The target was YoeB, a putative mRNA interferase from Bacteroidota. Its site spanned helices and a neighbouring strand, with an acidic patch beside a surface rich in leucine and tyrosine.

Target sequence: MEDETYKLKYSDEYLNHLKKHLKSGQRKVLAKIDSLLDEIETHPTTGTGQVEPLKGYGERNVYSRRIDKKHRLTYEVFEEERYIEILSAYGHYE

The starting design was an 89-residue minibinder: NYEIFEYYDKNGNLVARFDNPEDYEFFEEIYNILEEFKIDAEKYKKLSPRSKRRLKDFLEALIDFTFKDPEIKKELKEALKKILAAYEQ

Modelled complex:
Amino acid sequence: MEDETYKLKYSDEYLNHLKKHLKSGQRKVLAKIDSLLDEIETHPTTGTGQVEPLKGYGERNVYSRRIDKKHRLTYEVFEEERYIEILSAYGHYE
Amino acid sequence: NYEIFEYYDKNGNLVARFDNPEDYEFFEEIYNILEEFKIDAEKYKKLSPRSKRRLKDFLEALIDFTFKDPEIKKELKEALKKILAAYEQ
């Protein structure tokens, strides 16, 4: 059985974004983020949130998932090292 | 002269017990963080084992991000461990 979780690492930007959601009382956003992280740590490239690879990062394996209308969760998958860096959770690109 | 300190939440649930007054400041800091995230003993008990692990790992990362002194970070992580263990009871 090879169903191991990836280790999650949190960028400084993500920590600041989570503080912003908490300060503004966005409890549904926080609950959705936790749900997405639960999926990401076991199957980082499939699942809910309209998973898509982000272009513009070159060879980096960066993905996006939808939190809600305003916000996206972005993260980078390091497959060989078996960890994922959570990059951002506030706003989205155009 | 030996004293036991007990810290209770608004609902009267025991949050922490300690016999070293210097630990009080570290405990209070962690409790304030948990209050900011609205995590009390009842919510914590309802979390899945995986969610509990993620919460602990996240709070440790937040401690590392917020504080610079290695000894203070170590003490805060120990206080976190004690508070979460008390929440399970």
């Amino acid at each position: 059985m090879e169903d191991e979780t990836y280790k999650l690492k949190y960028s400084d930007e993500y920590l600041n974004h989570l503080k912003k959601h908490l300060k503004s009382g966005q409890r549904k956003v926080l609950a959705k983020i936790d749900s997405l992280l639960d999926e990401i740590e076991t199957h980082p490239t499939t699942g809910t949130g309209q998973v898509e690879p982000l272009k513009g990062y070159g060879e980096r394996n960066v993905y996006s998932r939808r939190i809600d209308k305003k916000h996206r969760l972005t993260y980078e998958v390091f497959e060989e090292e078996r960890y994922i860096e959570i990059l951002s959770a506030y706003g989205h690109y155009e | 002269n030996y004293e036991i300190f007990e810290y209770y939440d608004k609902n009267g649930n025991l949050v922490a017990r300690f016999d070293n007054p210097e630990d009080y400041e570290f405990f209070e800091e962690i409790y304030n963080i948990l209050e900011e995230f609205k995590i009390d003993a009842e919510k914590y008990k309802k979390l899945s084992p995986r969610s509990k692990r993620r919460l602990k790992d996240f709070l440790e990362a937040l401690i590392d991000f917020t504080f610079k002194d290695p000894e203070i970070k170590k003490e805060l992580k120990e206080a976190l461990k004690k508070i979460l263990a008390a929440y399970e009871q």

All structures and binding outcomes here were predicted by a computational model, and none was measured.

The binder's third helix supplied most of the starting interface. Its Arg50, Arg53 and Arg54 faced the target's acidic Asp34, Asp38 and Glu41, while its Phe58 and Phe65 lay around target Leu15. Each mutant was made from the best binder so far, the incumbent, and compared with it.

## Mutant 1: Glu36 and Arg53

The first mutant had leucine in place of Glu36, which rested on target Leu22, and leucine in place of Arg53, which formed a salt bridge with target Glu41. It scored far below the starting design. The model could not place it reliably, and neither swap could be blamed alone.

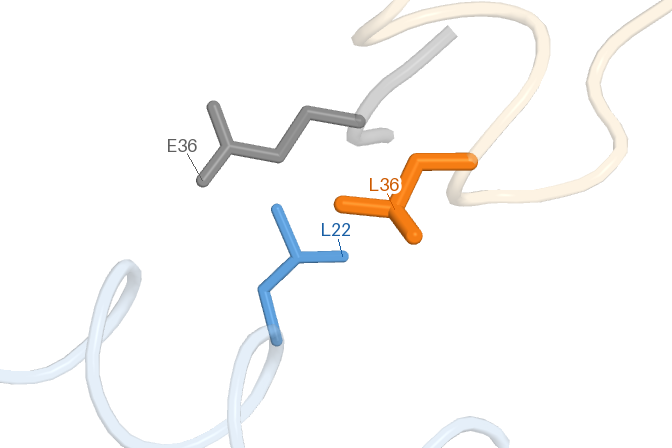
Leucine (orange) in place of binder Glu36 (gray), overlaid on the earlier pose, with target Leu22 in blue. In every panel, a dashed line is a polar contact in that particular model; only those that persist from model to model count as bonds in the text.

## Mutant 2: Arg53 and Leu62

Leucine in place of Arg53, the partner of target Glu41, was now combined with phenylalanine in place of Leu62, which grazed target Lys19. This was expected to be a much weaker binder. No dependable complex emerged. Suspicion fell on the shared Arg53 swap, though it had not been isolated.

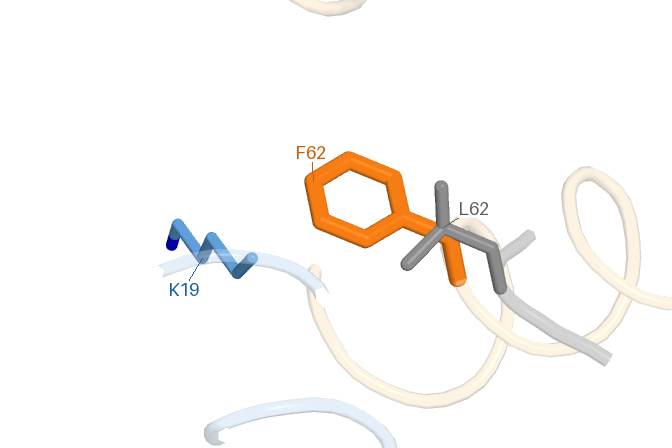
Phenylalanine in place of binder Leu62, beside target Lys19.

## Mutant 3: Arg50 and Asp57

Tyrosine went in place of Arg50, which bridged to target Asp38 and Glu41, and lysine in place of Asp57, which brushed target Tyr10. The pair scored far below the incumbent, with no settled binding position. Removing a positive charge from the acidic patch was a plausible cause, but the lysine may have contributed.

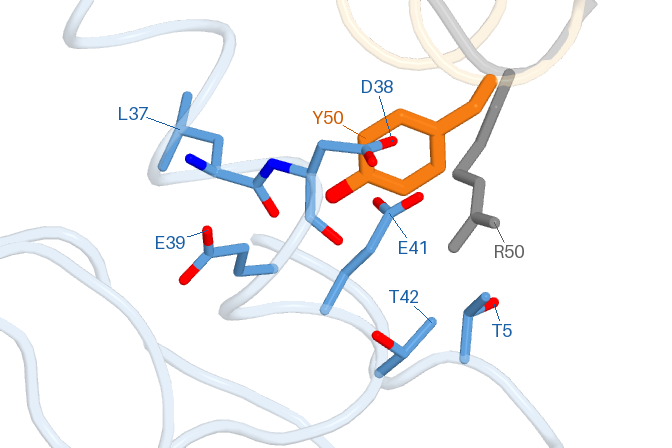
Tyrosine in place of binder Arg50, overlaid on the earlier pose near target Asp38, Glu41 and Thr42.

## Mutant 4: Arg50

Lysine in place of Arg50 kept the positive charge that had met target Asp38 and Glu41. The prediction was a much weaker binder, and its placement was uncertain. Charge alone was apparently insufficient: arginine's broad guanidinium group can hydrogen-bond to two carboxylates in a geometry that lysine's amine cannot easily copy.

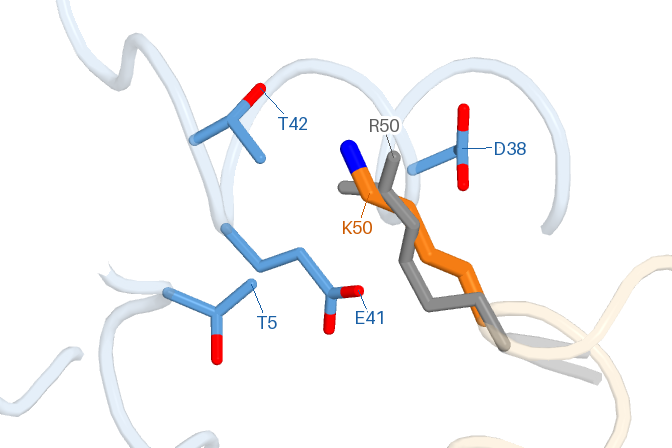
Lysine in place of binder Arg50, overlaid on the earlier pose near target Asp38 and Glu41.

## Mutant 5: Glu36

This mutant carried phenylalanine in place of Glu36, which lay against target Leu22. It scored below the incumbent. An aromatic ring can suit a leucine neighbour, but there was no trustworthy structure to explain why it failed to help here.

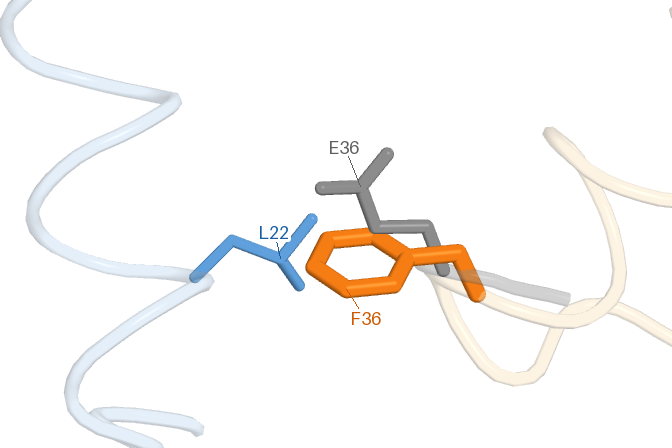
Phenylalanine in place of binder Glu36, overlaid on the earlier pose beside target Leu22.

## Mutant 6: Ser51

Lysine went in place of Ser51, which only just reached target Asp34. The mutant scored above the starting design and became the incumbent. Lys51 formed a salt bridge with that aspartate, so its greater reach and complementary charge probably explained the gain. Nearby, binder Arg50 gained contact with target Thr5, while binder Arg53 lost its bridge to target Glu41 and binder Arg54 its packing against target Asp38.

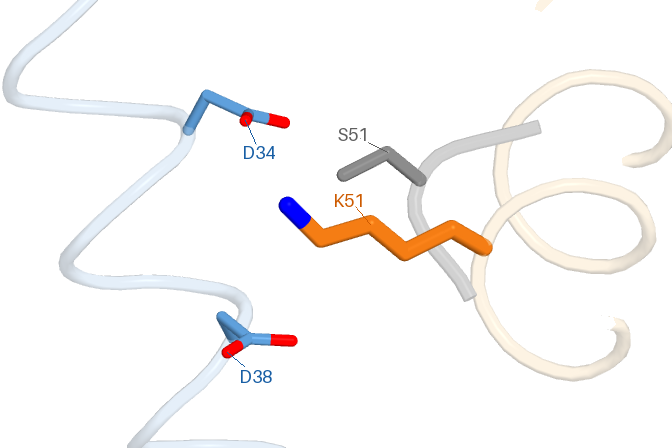
Lysine in place of binder Ser51, with target Asp34 and Asp38.

## Mutant 7: Arg50 and Arg54

Methionine in place of Arg50 came with valine in place of Arg54. Both arginines had paired with target Asp38 and Glu41. Arg54 also lay against target Leu8 and Leu37 and held target Asp34 by both side chain and backbone. The result scored far below the incumbent and could not be positioned reliably. Presumably two nonpolar residues could not replace that charged network.

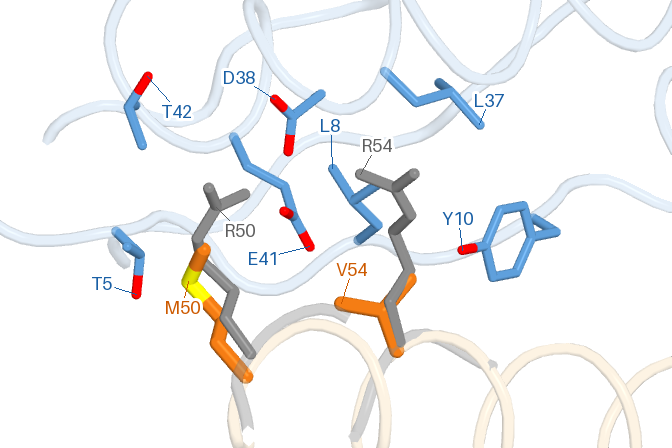
Valine in place of binder Arg54 and methionine in place of Arg50, overlaid on the earlier pose near target Leu8, Leu37, Asp38 and Glu41.

## Mutant 8: Arg50

The sole swap was leucine in place of Arg50, which touched target Thr5 and bridged to target Asp38 and Glu41. Much weaker binding was expected, and the model found no convincing arrangement. Together with the lysine result, this suggested that the position needed both arginine's charge and its shape.

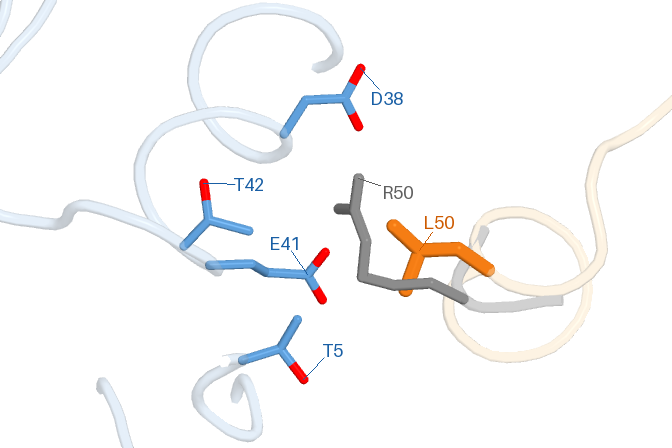
Leucine in place of binder Arg50, with target Thr5, Asp38, Glu41 and Thr42.

## Mutant 9: Arg50 and Phe65

Threonine went in place of Arg50 at the acidic patch, and tyrosine in place of Phe65, which covered target Asp12, Leu15 and Asn16. This mutant fell far below the incumbent, leaving no reliable contacts to inspect. Losing the arginine was probably enough, so little could be learned about the tyrosine.

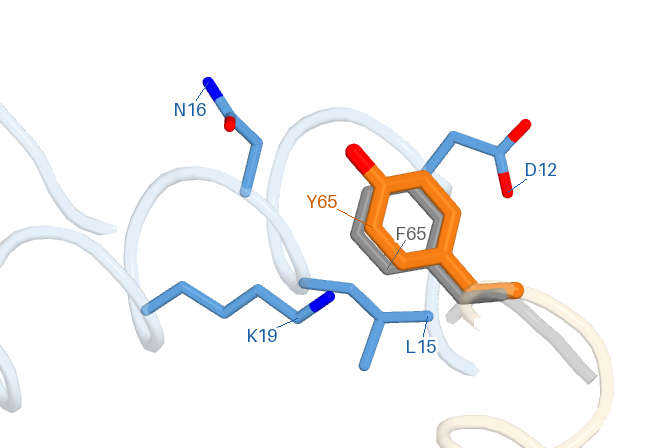
Tyrosine in place of binder Phe65, with target Asp12, Leu15, Asn16 and Lys19.

## Mutant 10: Ala61 and Phe65

Tyrosine in place of Ala61, which skimmed target Tyr10 and Leu15, accompanied leucine in place of Phe65, the ring over target Asp12, Leu15 and Asn16. The model predicted a much weaker binder and left its position unresolved. Crowding at position 61, lost packing at 65, or both could have been responsible.

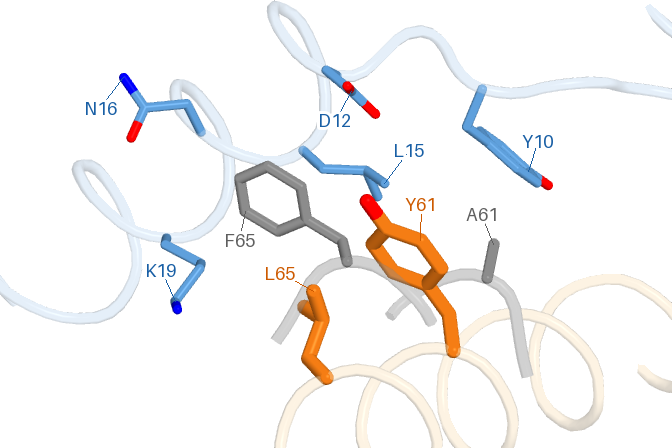
Leucine in place of binder Phe65 and tyrosine in place of Ala61, overlaid on the earlier pose near target Tyr10, Asp12, Leu15 and Asn16.

## Mutant 11: Phe58 and Pro70

Leucine went in place of Phe58, which sat against target Tyr10, Leu15 and Leu18, and glutamate in place of Pro70, a fourth-helix residue with no lasting target contact. The mutant scored above the incumbent, and both swaps were kept. Leu58 still met target Tyr10 and Leu18 but no longer Leu15, while Glu70 found no regular partner. The contacts did not explain the gain, which could have come from either swap.

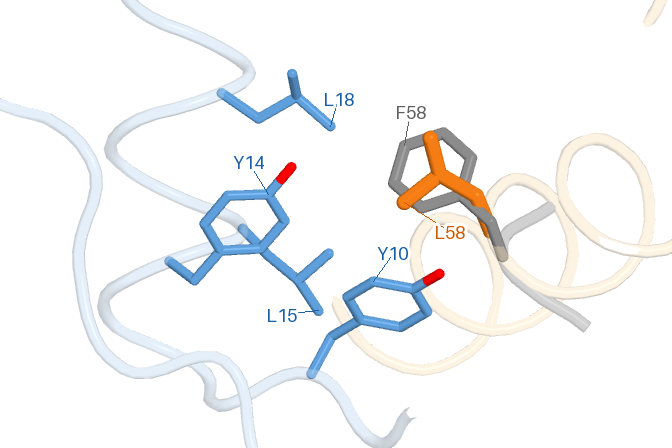
Leucine in place of binder Phe58, with target Tyr10, Tyr14, Leu15 and Leu18.

## Mutant 12: Glu36

Phenylalanine in place of Glu36 was tried on the new incumbent, where the glutamate only grazed target Leu22. Once more it scored below its parent. The ring lay against target Gly25, Arg27 and Leu30, and the residue made a backbone hydrogen bond to that arginine. Target Leu18 gained contact with binder Leu62 but lost binder Phe37, and binder Lys51 lost its salt bridge. The new contacts seemed to come at the expense of more useful ones.

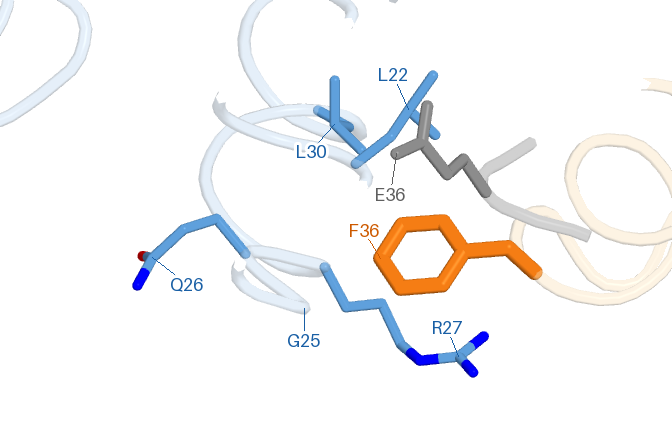
Phenylalanine in place of binder Glu36, with the old binder overlaid on the new pose near target Leu22, Gly25, Arg27 and Leu30.

## Mutant 13: Ala61

Next came lysine in place of Ala61, whose methyl group now rested on target Leu15. This was expected to be a weaker binder. The lysine merely brushed target Tyr10 and Leu15, although binder Leu62 and Thr66 picked up target Leu18 and Lys19, respectively. A long, charged side chain probably suited this close, nonpolar spot less well than alanine.

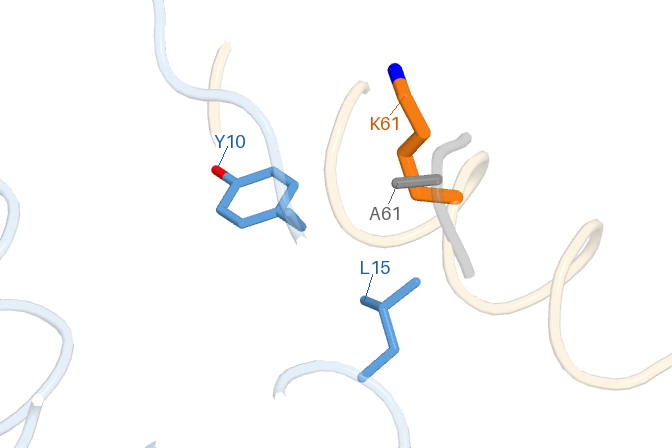
Lysine in place of binder Ala61, with target Tyr10 and Leu15.

## Mutant 14: Asp57

Glutamate went in place of Asp57, which had no persistent target contact in this incumbent. The mutant scored about level and was not kept. Glutamate also found no steady partner, so the same charge on a longer arm apparently mattered little.

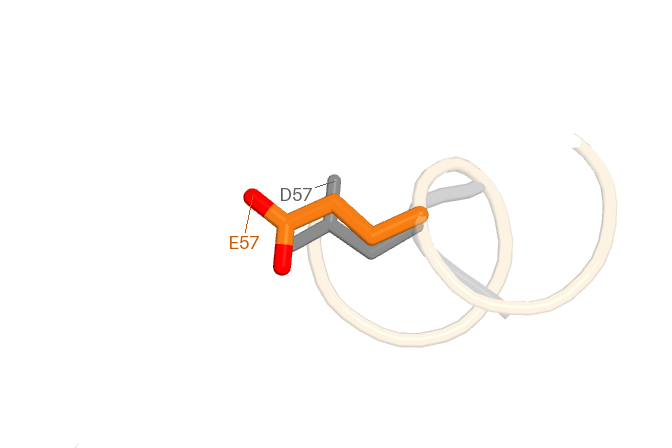
Glutamate in place of binder Asp57, with no target residue near enough to draw.

## Mutant 15: Ile33 and Leu62

Leucine in place of Ile33, which made no sustained target contact, was paired with tyrosine in place of Leu62, then lying against target Leu15 and Lys19. Scoring above the incumbent, this mutant replaced it. Tyr62 lay against target Lys19 and Leu22, while Leu33 stayed out of the interface. Binder Glu36 regained its packing on target Leu22, and binder Phe65 lost contact with target Lys19. The ring's reach plausibly helped, although an internal effect of Leu33 could not be excluded.

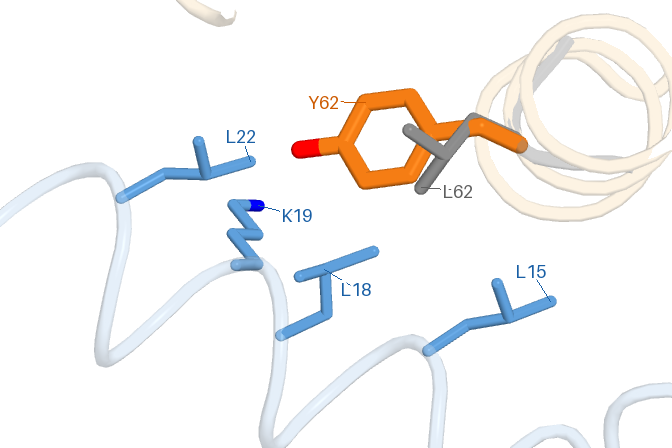
Tyrosine in place of binder Leu62, with target Leu15, Leu18, Lys19 and Leu22.

## Mutant 16: Phe37 and Ala61

Valine went in place of Phe37, which covered target Leu18 and Leu22, and phenylalanine in place of Ala61, which lightly touched target Tyr10 and Leu15. The pair scored far below the incumbent and yielded no credible complex. As in mutant 10, a large side chain had shrunk while position 61 grew, so lost packing and crowding were both possible causes.

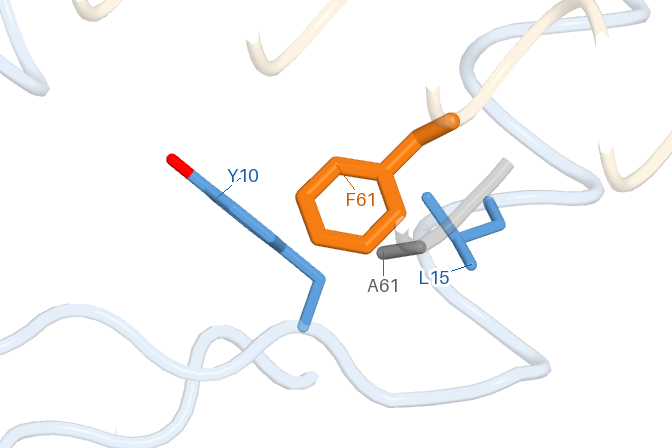
Phenylalanine in place of binder Ala61, with target Tyr10 and Leu15.

## Mutant 17: Phe37 and Thr66

Methionine in place of Phe37, the ring on target Leu18 and Leu22, came with serine in place of Thr66, which lacked a stable target contact. Predicted binding was essentially unchanged, and the incumbent stayed. Met37 only grazed target Leu22, and binder Glu36 lost its packing there, suggesting that this edge of the interface tolerated some loosening.

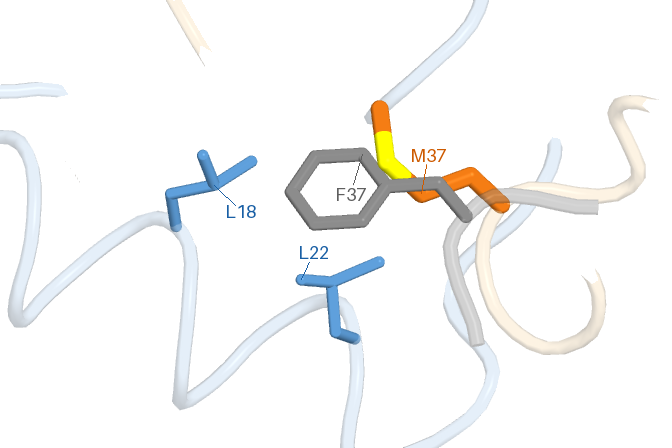
Methionine in place of binder Phe37, with target Leu18 and Leu22.

## The resulting design

The best design was mutant 15, which scored far above the start and had a confidently predicted interface. It carried five swaps, giving Leu33, Lys51, Leu58, Tyr62 and Glu70.

Final sequence: NYEIFEYYDKNGNLVARFDNPEDYEFFEEIYNLLEEFKIDAEKYKKLSPRKKRRLKDLLEAYIDFTFKDEEIKKELKEALKKILAAYEQ

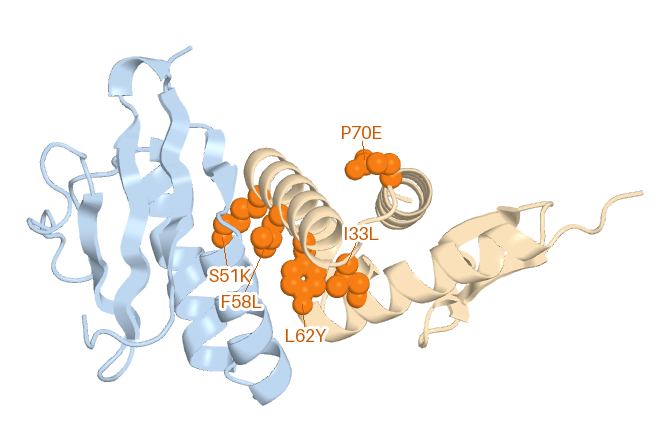
The final complex, with the target pale blue, the binder pale orange and the side chains changed from the start as orange spheres.

## What the target wanted

The predictions favored a helix presenting positive charges to the target's Asp34, Asp38 and Glu41. Binder position 50 had the clearest requirement, since neither lysine nor leucine could replace its arginine. Lysine at 51 added a salt bridge, and arginine at 54 engaged all three acids, though it was never changed alone. In the final model, binder Asp57 also paired with target Lys7.

Further along, the predictions favored nonpolar or aromatic side chains over the target's Tyr10, Leu15, Leu18 and Leu22. The best binder supplied Leu58, Tyr62 and Phe65, kept a small alanine at 61, and added Phe37 from its first helix, where methionine also appeared tolerable.

The predictions argued against replacing binder Arg50, or putting phenylalanine at 36 or lysine at 61. Aromatic rings at 61 and leucine at 53 also looked risky, but were seen only alongside other swaps.